An arginine on one of the target's strands, paired with antibody aspartates in the starting model, marked the binding site. The target was a DUF6916 domain-containing protein from Candidatus Koribacter versatilis, and the binder was an antibody Fv. All structures and outcomes here were computed, and none came from an assay.

Target sequence: MASATHRDQRGQTVTVAIELSKELFKANLRTVFHFSLGEAGKRDLELMEVTLGKTDPRYETFSLMFRGAREEHLEQRTYDVNHDAIGEFPLFITAVERNDAGTFYEAVFNRLLRAEG

Starting design: VH: EVQLVESGGGLIQPGGSLRLSCAASGFTFSSGAMSWVRQAPGKGLEWVSVINKFGNTFYADSVKGRFTISRDNSKNTLYLQMSSLRAEDTAVYYCARMFPSPSAYWGQGTMVTVSS VL: DIQMTQSPFTLSASVGDRVTITCRASQSVSDDLNWYQQKPGKAPKLLIYAASNLKSGVPSRFSGSESGTDFTLTISSLQPEDFATYYCQQDYDDLYTFGQGTKVEIK

Computed backbone of the complex, before any changes:
């Protein structure tokens, strides 16, 4: 589970526990996510696909595929990500392919599902 | 260099079985979906089956229950197990990587002929 | 299942003609529509991805456009090497459905 942050009326950082579900990312397909490089600036990656994993009653598995510039080389690590509709959250990505459309990065989620009941 | 090489095609009688293989190289095989697409002589392209990177499988209605797609990520190999073959299954079978778009890579195909 | 209805099935044209091929999706596929060229005895070759993006190395006489669920491949000035069959294909869902194809014949 990851959370988003924002600032309140007094300028205090407030962490909101946003459920980073497959549905949240599906609703934001083809939108831009801003990956922080700290003092080096930021890089914009477009969310291209959400791939669903195998069904398990206790866990939700899915992956995200992001596209960045073809000549960009983002290292495999966790980045602070900001998105206009979601807010801030950490995200680990790995470069997995480069082609005419850009460089593609994967993020994988294994999210514990809350039991109903 | 991306390569997809199919094998295992041939002549088989109706009701028979064949297993097609597709050896992949030059890309991260495990990170995307792989598919089989077929083309009957003189006809158009027809998707047959797809397997995503997590192993979820999808089939065209015409082959559902008779064909099984699988992958072995440790060997960079895609498979299609075909059973209860019919004359209408006669086609060139292509191995393809459709994802991530536009990574559409295709093999050169392997011919399957179902004839008595 | 998403159906892709392609037209015409066969098209005769002369070198230099403007050629237009259309493809209609049975439901919205966003811009997740690809165009392939296939010459006899060869595997399909990707020309256009995401409705309008030209794959590297494809001549600029090829272009793609969309309006709603209608997609168009245009060859602005047909060349002898463009004699081939063209397919649209959606990659919006996991079924990757193809159109039936358009054979472009010279003359």
């Amino acid at each position: 589970m990851a959370s988003a942050t924002h600032r309140d009326q007094r300028g205090q950082t407030v962490t909101v526990a946003i459920e980073l579900s497959k549905e949240l990312f599906k609703a934001n397909l083809r939108t831009v996510f801003h990956f922080s490089l700290g003092e080096a600036g930021k890089r914009d990656l477009e969310l291209m696909e959400v791939t669903l994993g195998k069904t398990d009653p206790r866990y939700e598995t899915f992956s995200l595929m992001f596209r960045g510039a073809r000549e960009e080389h983002l290292e495999q690590r966790t980045y602070d990500v900001n998105h206009d509709a979601i807010g801030e959250f950490p995200l680990f990505i790995t470069a997995v392919e480069r082609n005419d459309a850009g460089t593609f990065y994967e993020a994988v989620f294994n999210r514990l599902l809350r039991a109903e009941g | 260099e991306v390569q997809l090489v199919e094998s295992g095609g041939g002549l088989i009688q109706p009701g028979g079985s064949l297993r097609l293989s597709c050896a992949a190289s030059g890309f991260t095989f495990s990170s995307g979906a792989m598919s089989w697409v077929r083309q009957a002589p003189g006809k158009g392209l027809e998707w047959v089956s797809v397997i995503n990177k997590f192993g979820n499988t999808f089939y065209a209605d015409s082959v559902k229950g008779r064909f099984t797609i699988s992958r072995d990520n440790s060997k960079n190999t895609l498979y299609l197990q075909m059973s209860s073959l019919r004359a209408e299954d006669t086609a060139v079978y292509y191995c393809a990587r459709m994802f991530p778009s536009p990574s559409a890579y295709w093999g050169q195909g392997t011919m399957v002929t179902v004839s008595s | 299942d998403i159906q892709m209805t392609q037209s015409p099935f066969t098209l005769s044209a002369s070198v230099g003609d403007r050629v237009t091929i259309t493809c209609r999706a049975s439901q919205s596929v966003s811009d997740d529509l690809n165009w392939y060229q296939q010459k006899p005895g060869k595997a399909p070759k990707l020309l256009i991805y995401a409705a309008s993006n030209l794959k590297s190395g494809v001549p600029s006489r090829f272009s793609g456009s969309e309006s709603g669920t209608d997609f168009t491949l245009t060859i602005s000035s047909l060349q002898p090497e463009d004699f081939a069959t063209y397919y649209c294909q959606q990659d919006y869902d996991d079924l990757y459905t193809f159109g039936q194809g358009t054979k472009v014949e010279i003359k």

Antibody residues carry H: (heavy) or L: (light) and are numbered sequentially along each chain; target residues have no prefix. Each trial edited the best design so far, called the reference, and was compared with it.

## Trial 1: L:N53R

The edit L:N53R replaced a CDR-L2 asparagine that had no stable contact with the target. Predicted binding was much stronger, and this design became the reference. The arginine formed a salt bridge with E46 and lay against R30, which L:A50 now also touched. Reaching E46 probably outweighed both the nearby positive charge of R67 and the loss of contacts from H:P100 and H:S103 to E97.

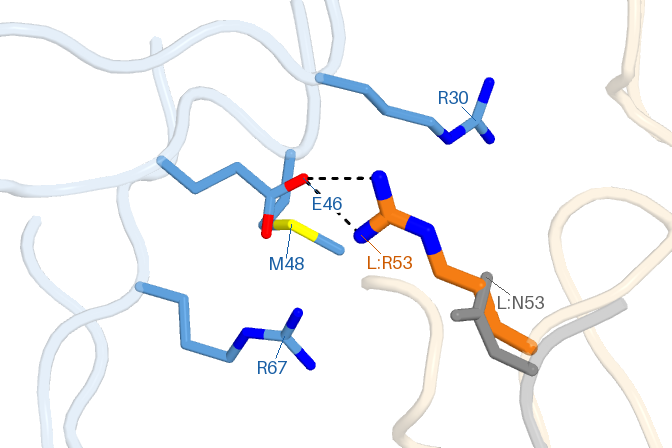
L:N53R near R30, E46, M48 and R67, with the old binder overlaid on the new pose, the old side chain gray, the new one orange and target residues blue. Dashes in these pictures mark polar contacts in a single prediction; only those that persist from model to model count as bonds in the text.

## Trial 2: L:Y49V

The framework tyrosine changed by L:Y49V had hydrogen-bonded to R67. The modelled interface deteriorated sharply. Valine made no lasting contact, and L:A50 and L:R53 no longer rested against R30. The tyrosine may have supported its neighbours as well as supplying a hydroxyl.

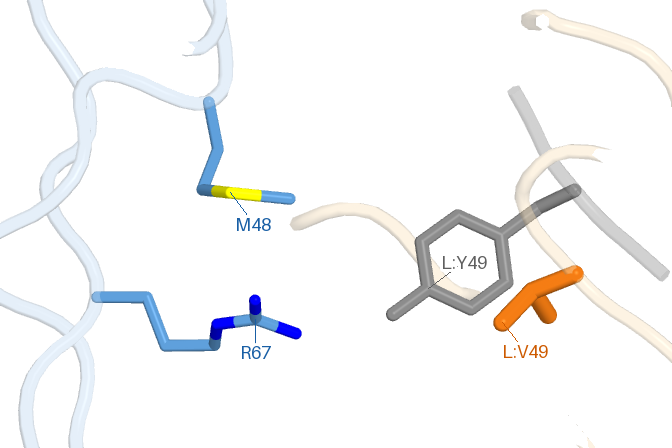
L:Y49V beside target M48 and R67.

## Trial 3: H:F27L, H:S31N, L:Y49N

Before these edits, H:F27 had grazed E97, H:S31 had rested on V96, and L:Y49 had bonded to R67. Computed binding went down. H:N31 added a hydrogen bond to the V96 backbone and H:P100 reached E97, but H:L27 and L:N49 held no contacts. Losing the tyrosine was again a plausible cause, though it was not isolated here.

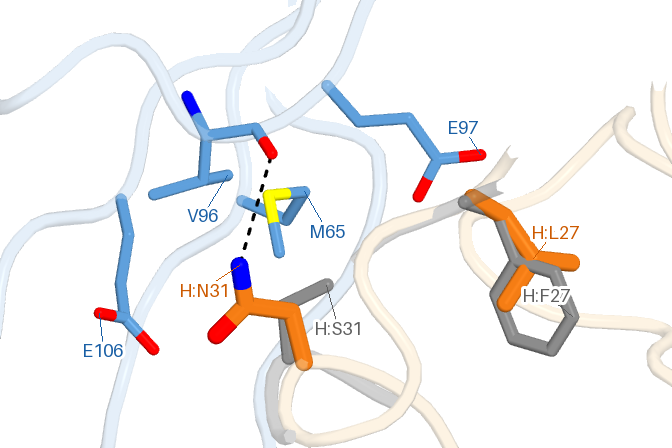
H:S31N and H:F27L with target M65, V96, E97 and E106.

## Trial 4: H:S31Y, H:S103H, L:K55Y

These edits replaced the serine against V96, a CDR-H3 serine hydrogen-bonded to N99, and a CDR-L2 lysine paired with D100. The predicted effect was negative. H:Y31 stayed on V96, but H:H103 and L:Y55 found no partners. H:F99 gained contact with E97 and F104, while H:T28 lost its bond to V96 and H:P102 left A101. The bulkier rings may have displaced neighbouring residues, with no single edit clearly responsible.

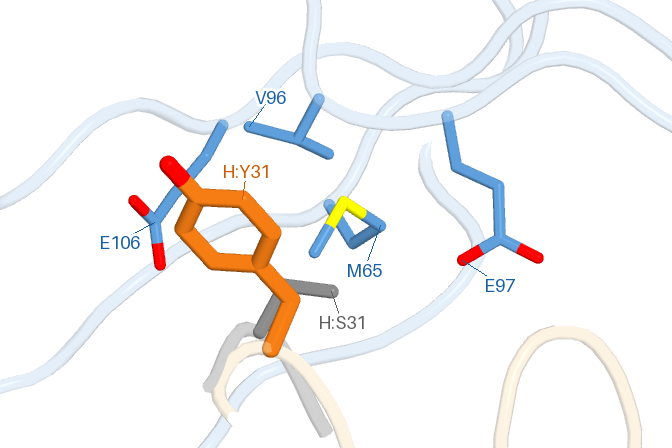
H:S31Y with target M65, V96, E97 and E106.

## Trial 5: L:D32N

In CDR-L1, L:D32N neutralized an aspartate that had formed a salt bridge with R30. Predicted binding was essentially unchanged, and the reference stayed. Asparagine hydrogen-bonded to R30, so a neutral polar partner apparently sufficed here.

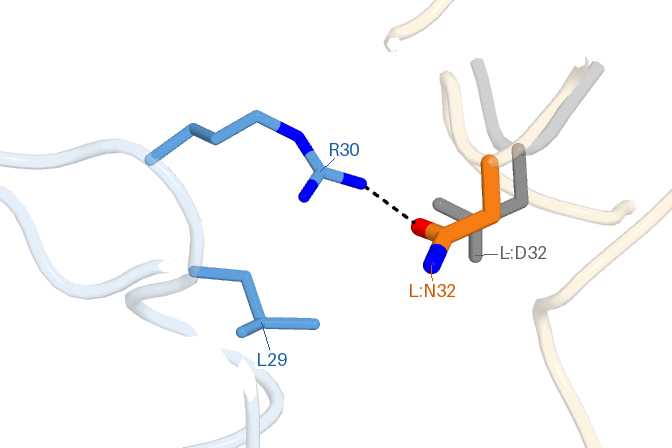
L:D32N beside target L29 and R30.

## Trial 6: H:P100N, L:D31F

H:P100N removed a proline lying against M65 and F104, and L:D31F removed an aspartate salt-bridged to R30. Computed binding went down steeply. H:N100 touched E49 and hydrogen-bonded to R30 and the M48 backbone, while L:F31 only brushed R30. The new polar bonds seemingly could not replace the lost hydrophobic contact and charge pair.

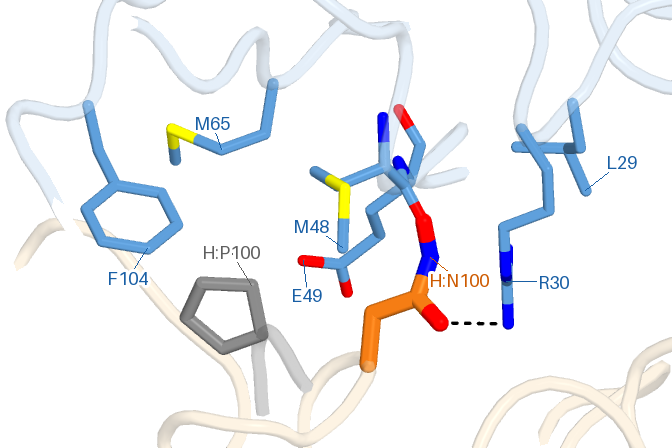
H:P100N among target R30, M48, E49, M65 and F104.

## Trial 7: H:F54N

H:F54N put a small polar side chain in place of a CDR-H2 ring that had covered T51, L52, G53, T61, F62 and S63. The predicted effect was strongly negative. The antibody could not be placed reliably, leaving its new contacts unknown. The ring had probably anchored it by burying a broad patch across the strands.

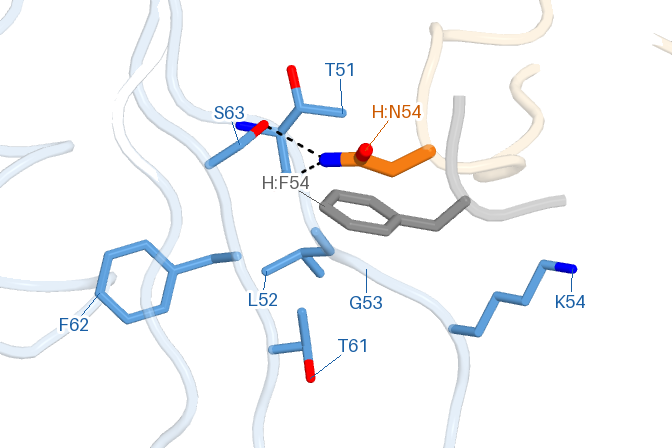
H:F54N with target T51 to K54 and T61 to S63.

## Trial 8: L:D31T

L:D31T changed an aspartate that had leaned on R30 and paired with its charge. Computed binding held about level, and the edit was not kept. Threonine made only glancing contact with R30. This salt bridge therefore looked dispensable, suggesting that trial 6 had suffered from the proline edit or from phenylalanine's bulk.

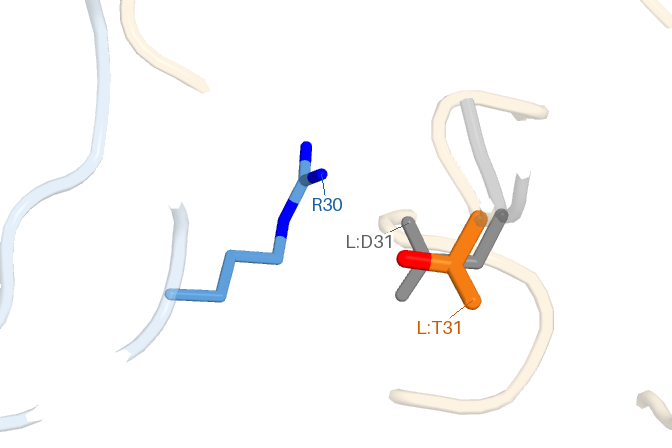
L:D31T beside target R30.

## Trial 9: H:N52H

The asparagine replaced in H:N52H had touched T51 and hydrogen-bonded to the L52 backbone. Predicted binding was far weaker. No dependable arrangement of the complex emerged. A bond to backbone demands precise geometry, which the larger histidine probably could not match.

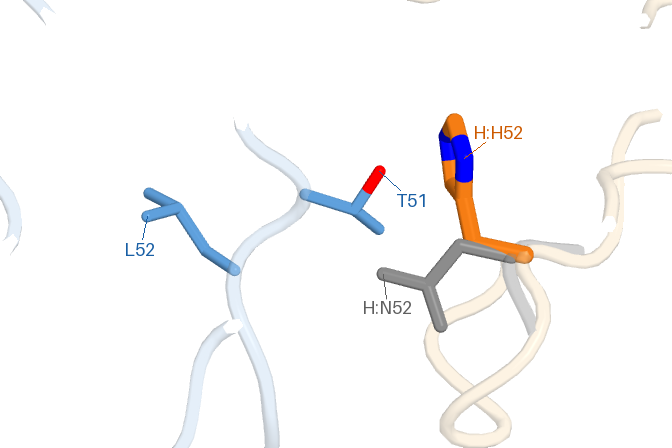
H:N52H beside target T51 and L52.

## Trial 10: L:R53E, L:S56Y

L:R53E reversed the charge of the residue touching R30 and paired with E46, while L:S56Y enlarged a serine that had skimmed D100. The modelled interface deteriorated. Tyrosine settled against D100, but glutamate kept no contact. Loss of the E46 salt bridge was the likely reason, consistent with trial 1, although the edits were not separated.

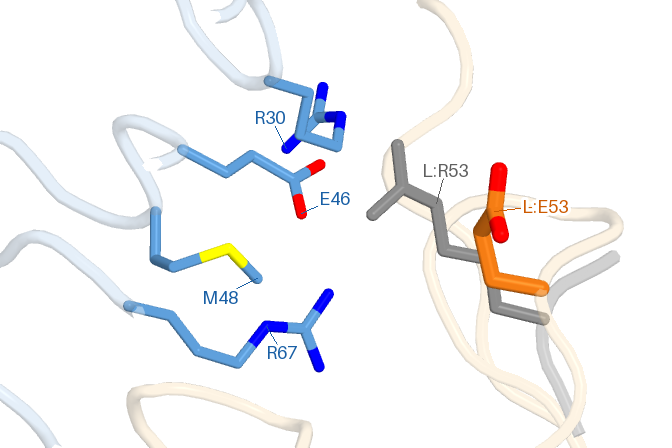
L:R53E with target R30, E46, M48 and R67.

## Trial 11: H:F54M, H:G55T, H:N56G

These CDR-H2 edits changed the ring over the strands, a glycine without stable contacts, and an asparagine bonded to the backbone of L52 and G53. Computed binding went far down. The resulting placement was too uncertain to assign contacts. Losing the ring, losing the hydrogen bonding or straining the turn by replacing glycine could each have contributed.

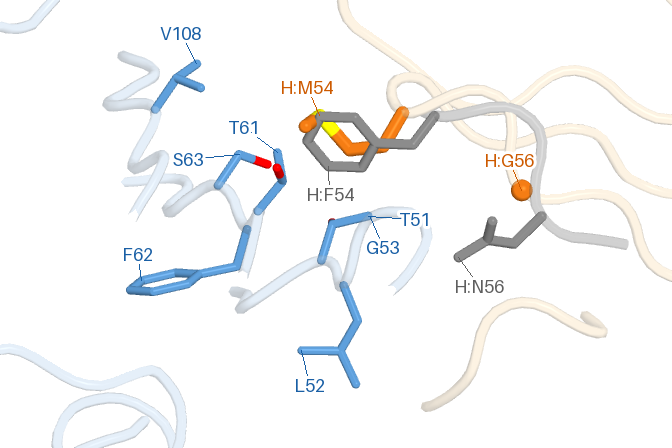
H:F54M and H:N56G with target T51 to G53, T61 to S63 and V108.

## Trial 12: H:F54L, L:K55Y

H:F54L exchanged the strand-covering ring for a branched hydrophobic side chain, and L:K55Y removed the lysine paired with D100. Predicted binding was weaker. Leucine retained T51, L52, G53 and F62 but missed T61 and S63. L:Y55 engaged nothing, H:P102 left A101, and H:S103 lost its bond to N99. Reduced strand coverage and a looser hold around D100 were both plausible causes.

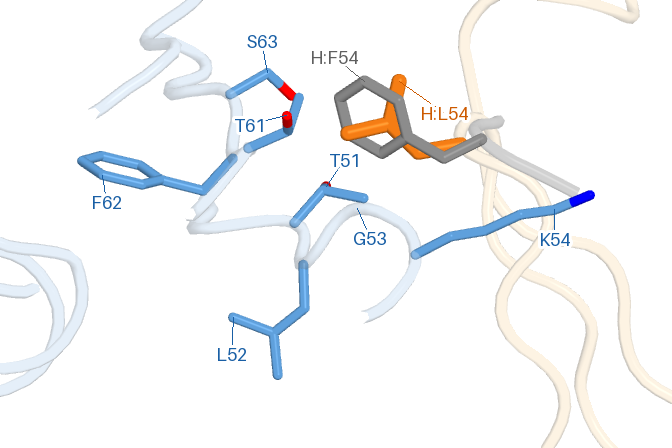
H:F54L with target T51 to K54 and T61 to S63.

## Trial 13: H:S31V, L:K55A

H:S31V changed the serine against V96, and L:K55A removed the lysine paired with D100. The modelled interface improved, and both edits entered the reference. Valine touched M65 as well as V96, and the H:T28 backbone bonded to E97, while alanine made no contact. A compact hydrophobic side chain probably suited this nonpolar spot, though neither edit was tested alone. The D100 salt bridge appeared unnecessary.

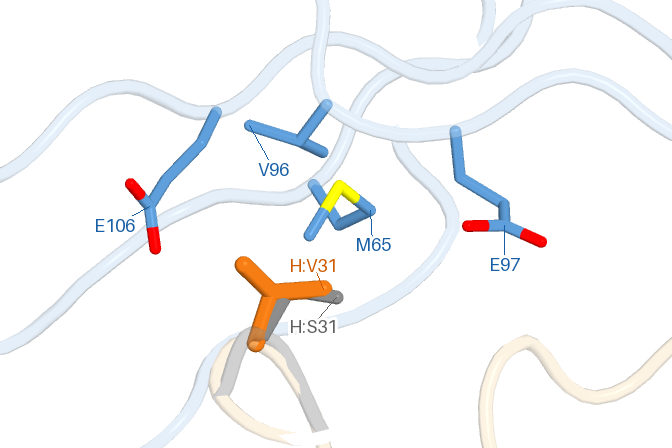
H:S31V with target M65, V96, E97 and E106.

## Trial 14: H:M98L, H:F99R, H:A104P

Of the CDR-H3 residues edited here, only H:F99 had consistently touched the target, at E49. Computed binding went up, and all three edits were carried forward. H:R99 still lay against E49, H:K53 gained contact with S63, and H:Y105 touched and hydrogen-bonded to E97, whose bond to H:T28 was lost. Arginine may have suited the acidic E49, although no salt bridge appeared; alternatively, leucine and proline may have reshaped the loop.

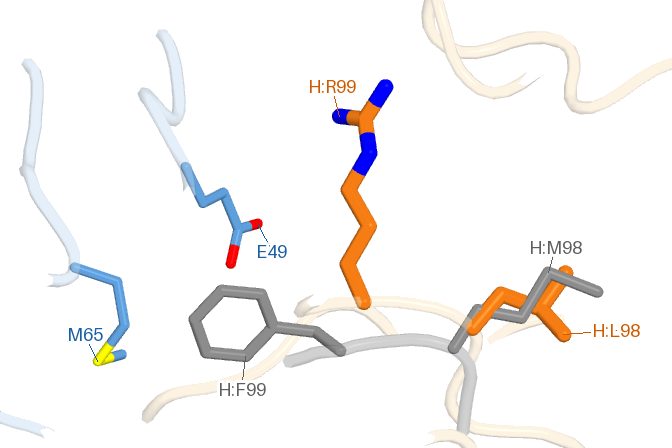
H:F99R and H:M98L with target E49 and M65.

## Trial 15: H:F54W, H:S103G

H:F54W enlarged the ring over the strands, and H:S103G removed the side chain bonded to N99. The modelled interface deteriorated greatly. Tryptophan reached V108 but left F62 and S63, and glycine made no contact. H:T28 gained bonds to E97 and H:V31 touched M65, but H:K53 slid off S63, H:P100 left F104, and H:R97 lost its salt bridge with E97. An oversized ring or a more flexible CDR-H3 could have shifted the fit.

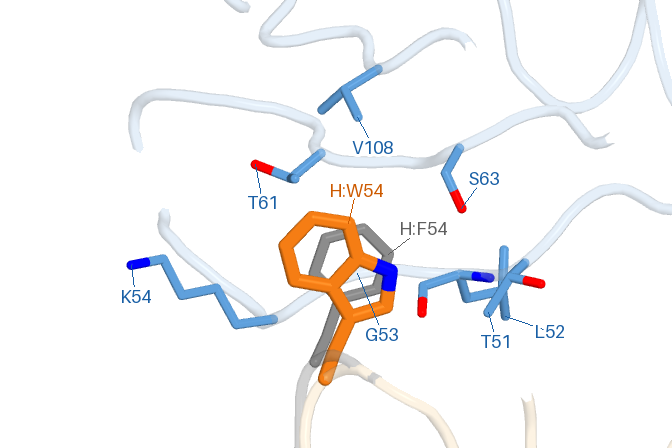
H:F54W with target T51 to K54, T61, S63 and V108.

## The best design

The design from trial 14 was best overall, carrying L:N53R, L:K55A, H:S31V, H:M98L, H:F99R and H:A104P. Its predicted binding was far stronger than the starting design's, and its interface was modelled with confidence.

Final design: VH: EVQLVESGGGLIQPGGSLRLSCAASGFTFSVGAMSWVRQAPGKGLEWVSVINKFGNTFYADSVKGRFTISRDNSKNTLYLQMSSLRAEDTAVYYCARLRPSPSPYWGQGTMVTVSS VL: DIQMTQSPFTLSASVGDRVTITCRASQSVSDDLNWYQQKPGKAPKLLIYAASRLASGVPSRFSGSESGTDFTLTISSLQPEDFATYYCQQDYDDLYTFGQGTKVEIK

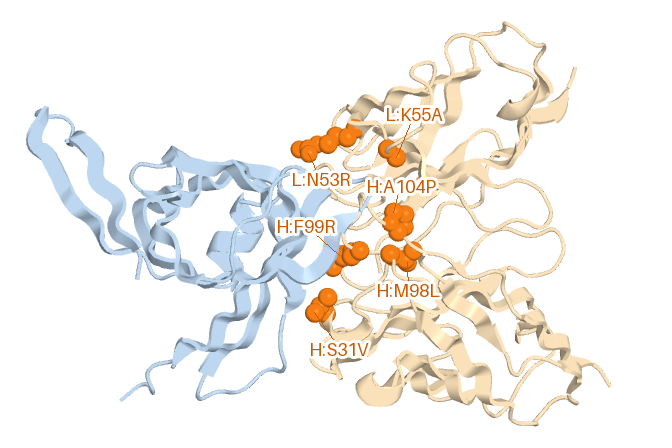
The whole final complex, with the target pale blue, the binder pale orange and side chains that differ from the start as orange spheres.

## What the target wanted

On the strands around T51 and S63, the predictions favored phenylalanine at H:54, flanked by backbone-bonding asparagines at H:52 and H:56. Near R30, they favored arginine at L:53 to reach E46, the only gain traced to a single edit, and tyrosine at L:49 to bond to R67. A neutral polar residue was tolerated at either L:31 or L:32.

Evidence from combined edits was less direct. It favored valine at H:31 against V96, arginine at H:99 beside E49, proline at H:100 against F104 and serine at H:103 bonded to N99, with alanine acceptable at L:55. H:K53 and H:R97 paired with E106 and E97 but were never varied.

The predictions argued against smaller or larger replacements for H:F54, histidine at H:52, short side chains at L:49 and negative charge at L:53. New rings at H:31, H:103 or L:55 appeared only in designs with weaker predicted binding.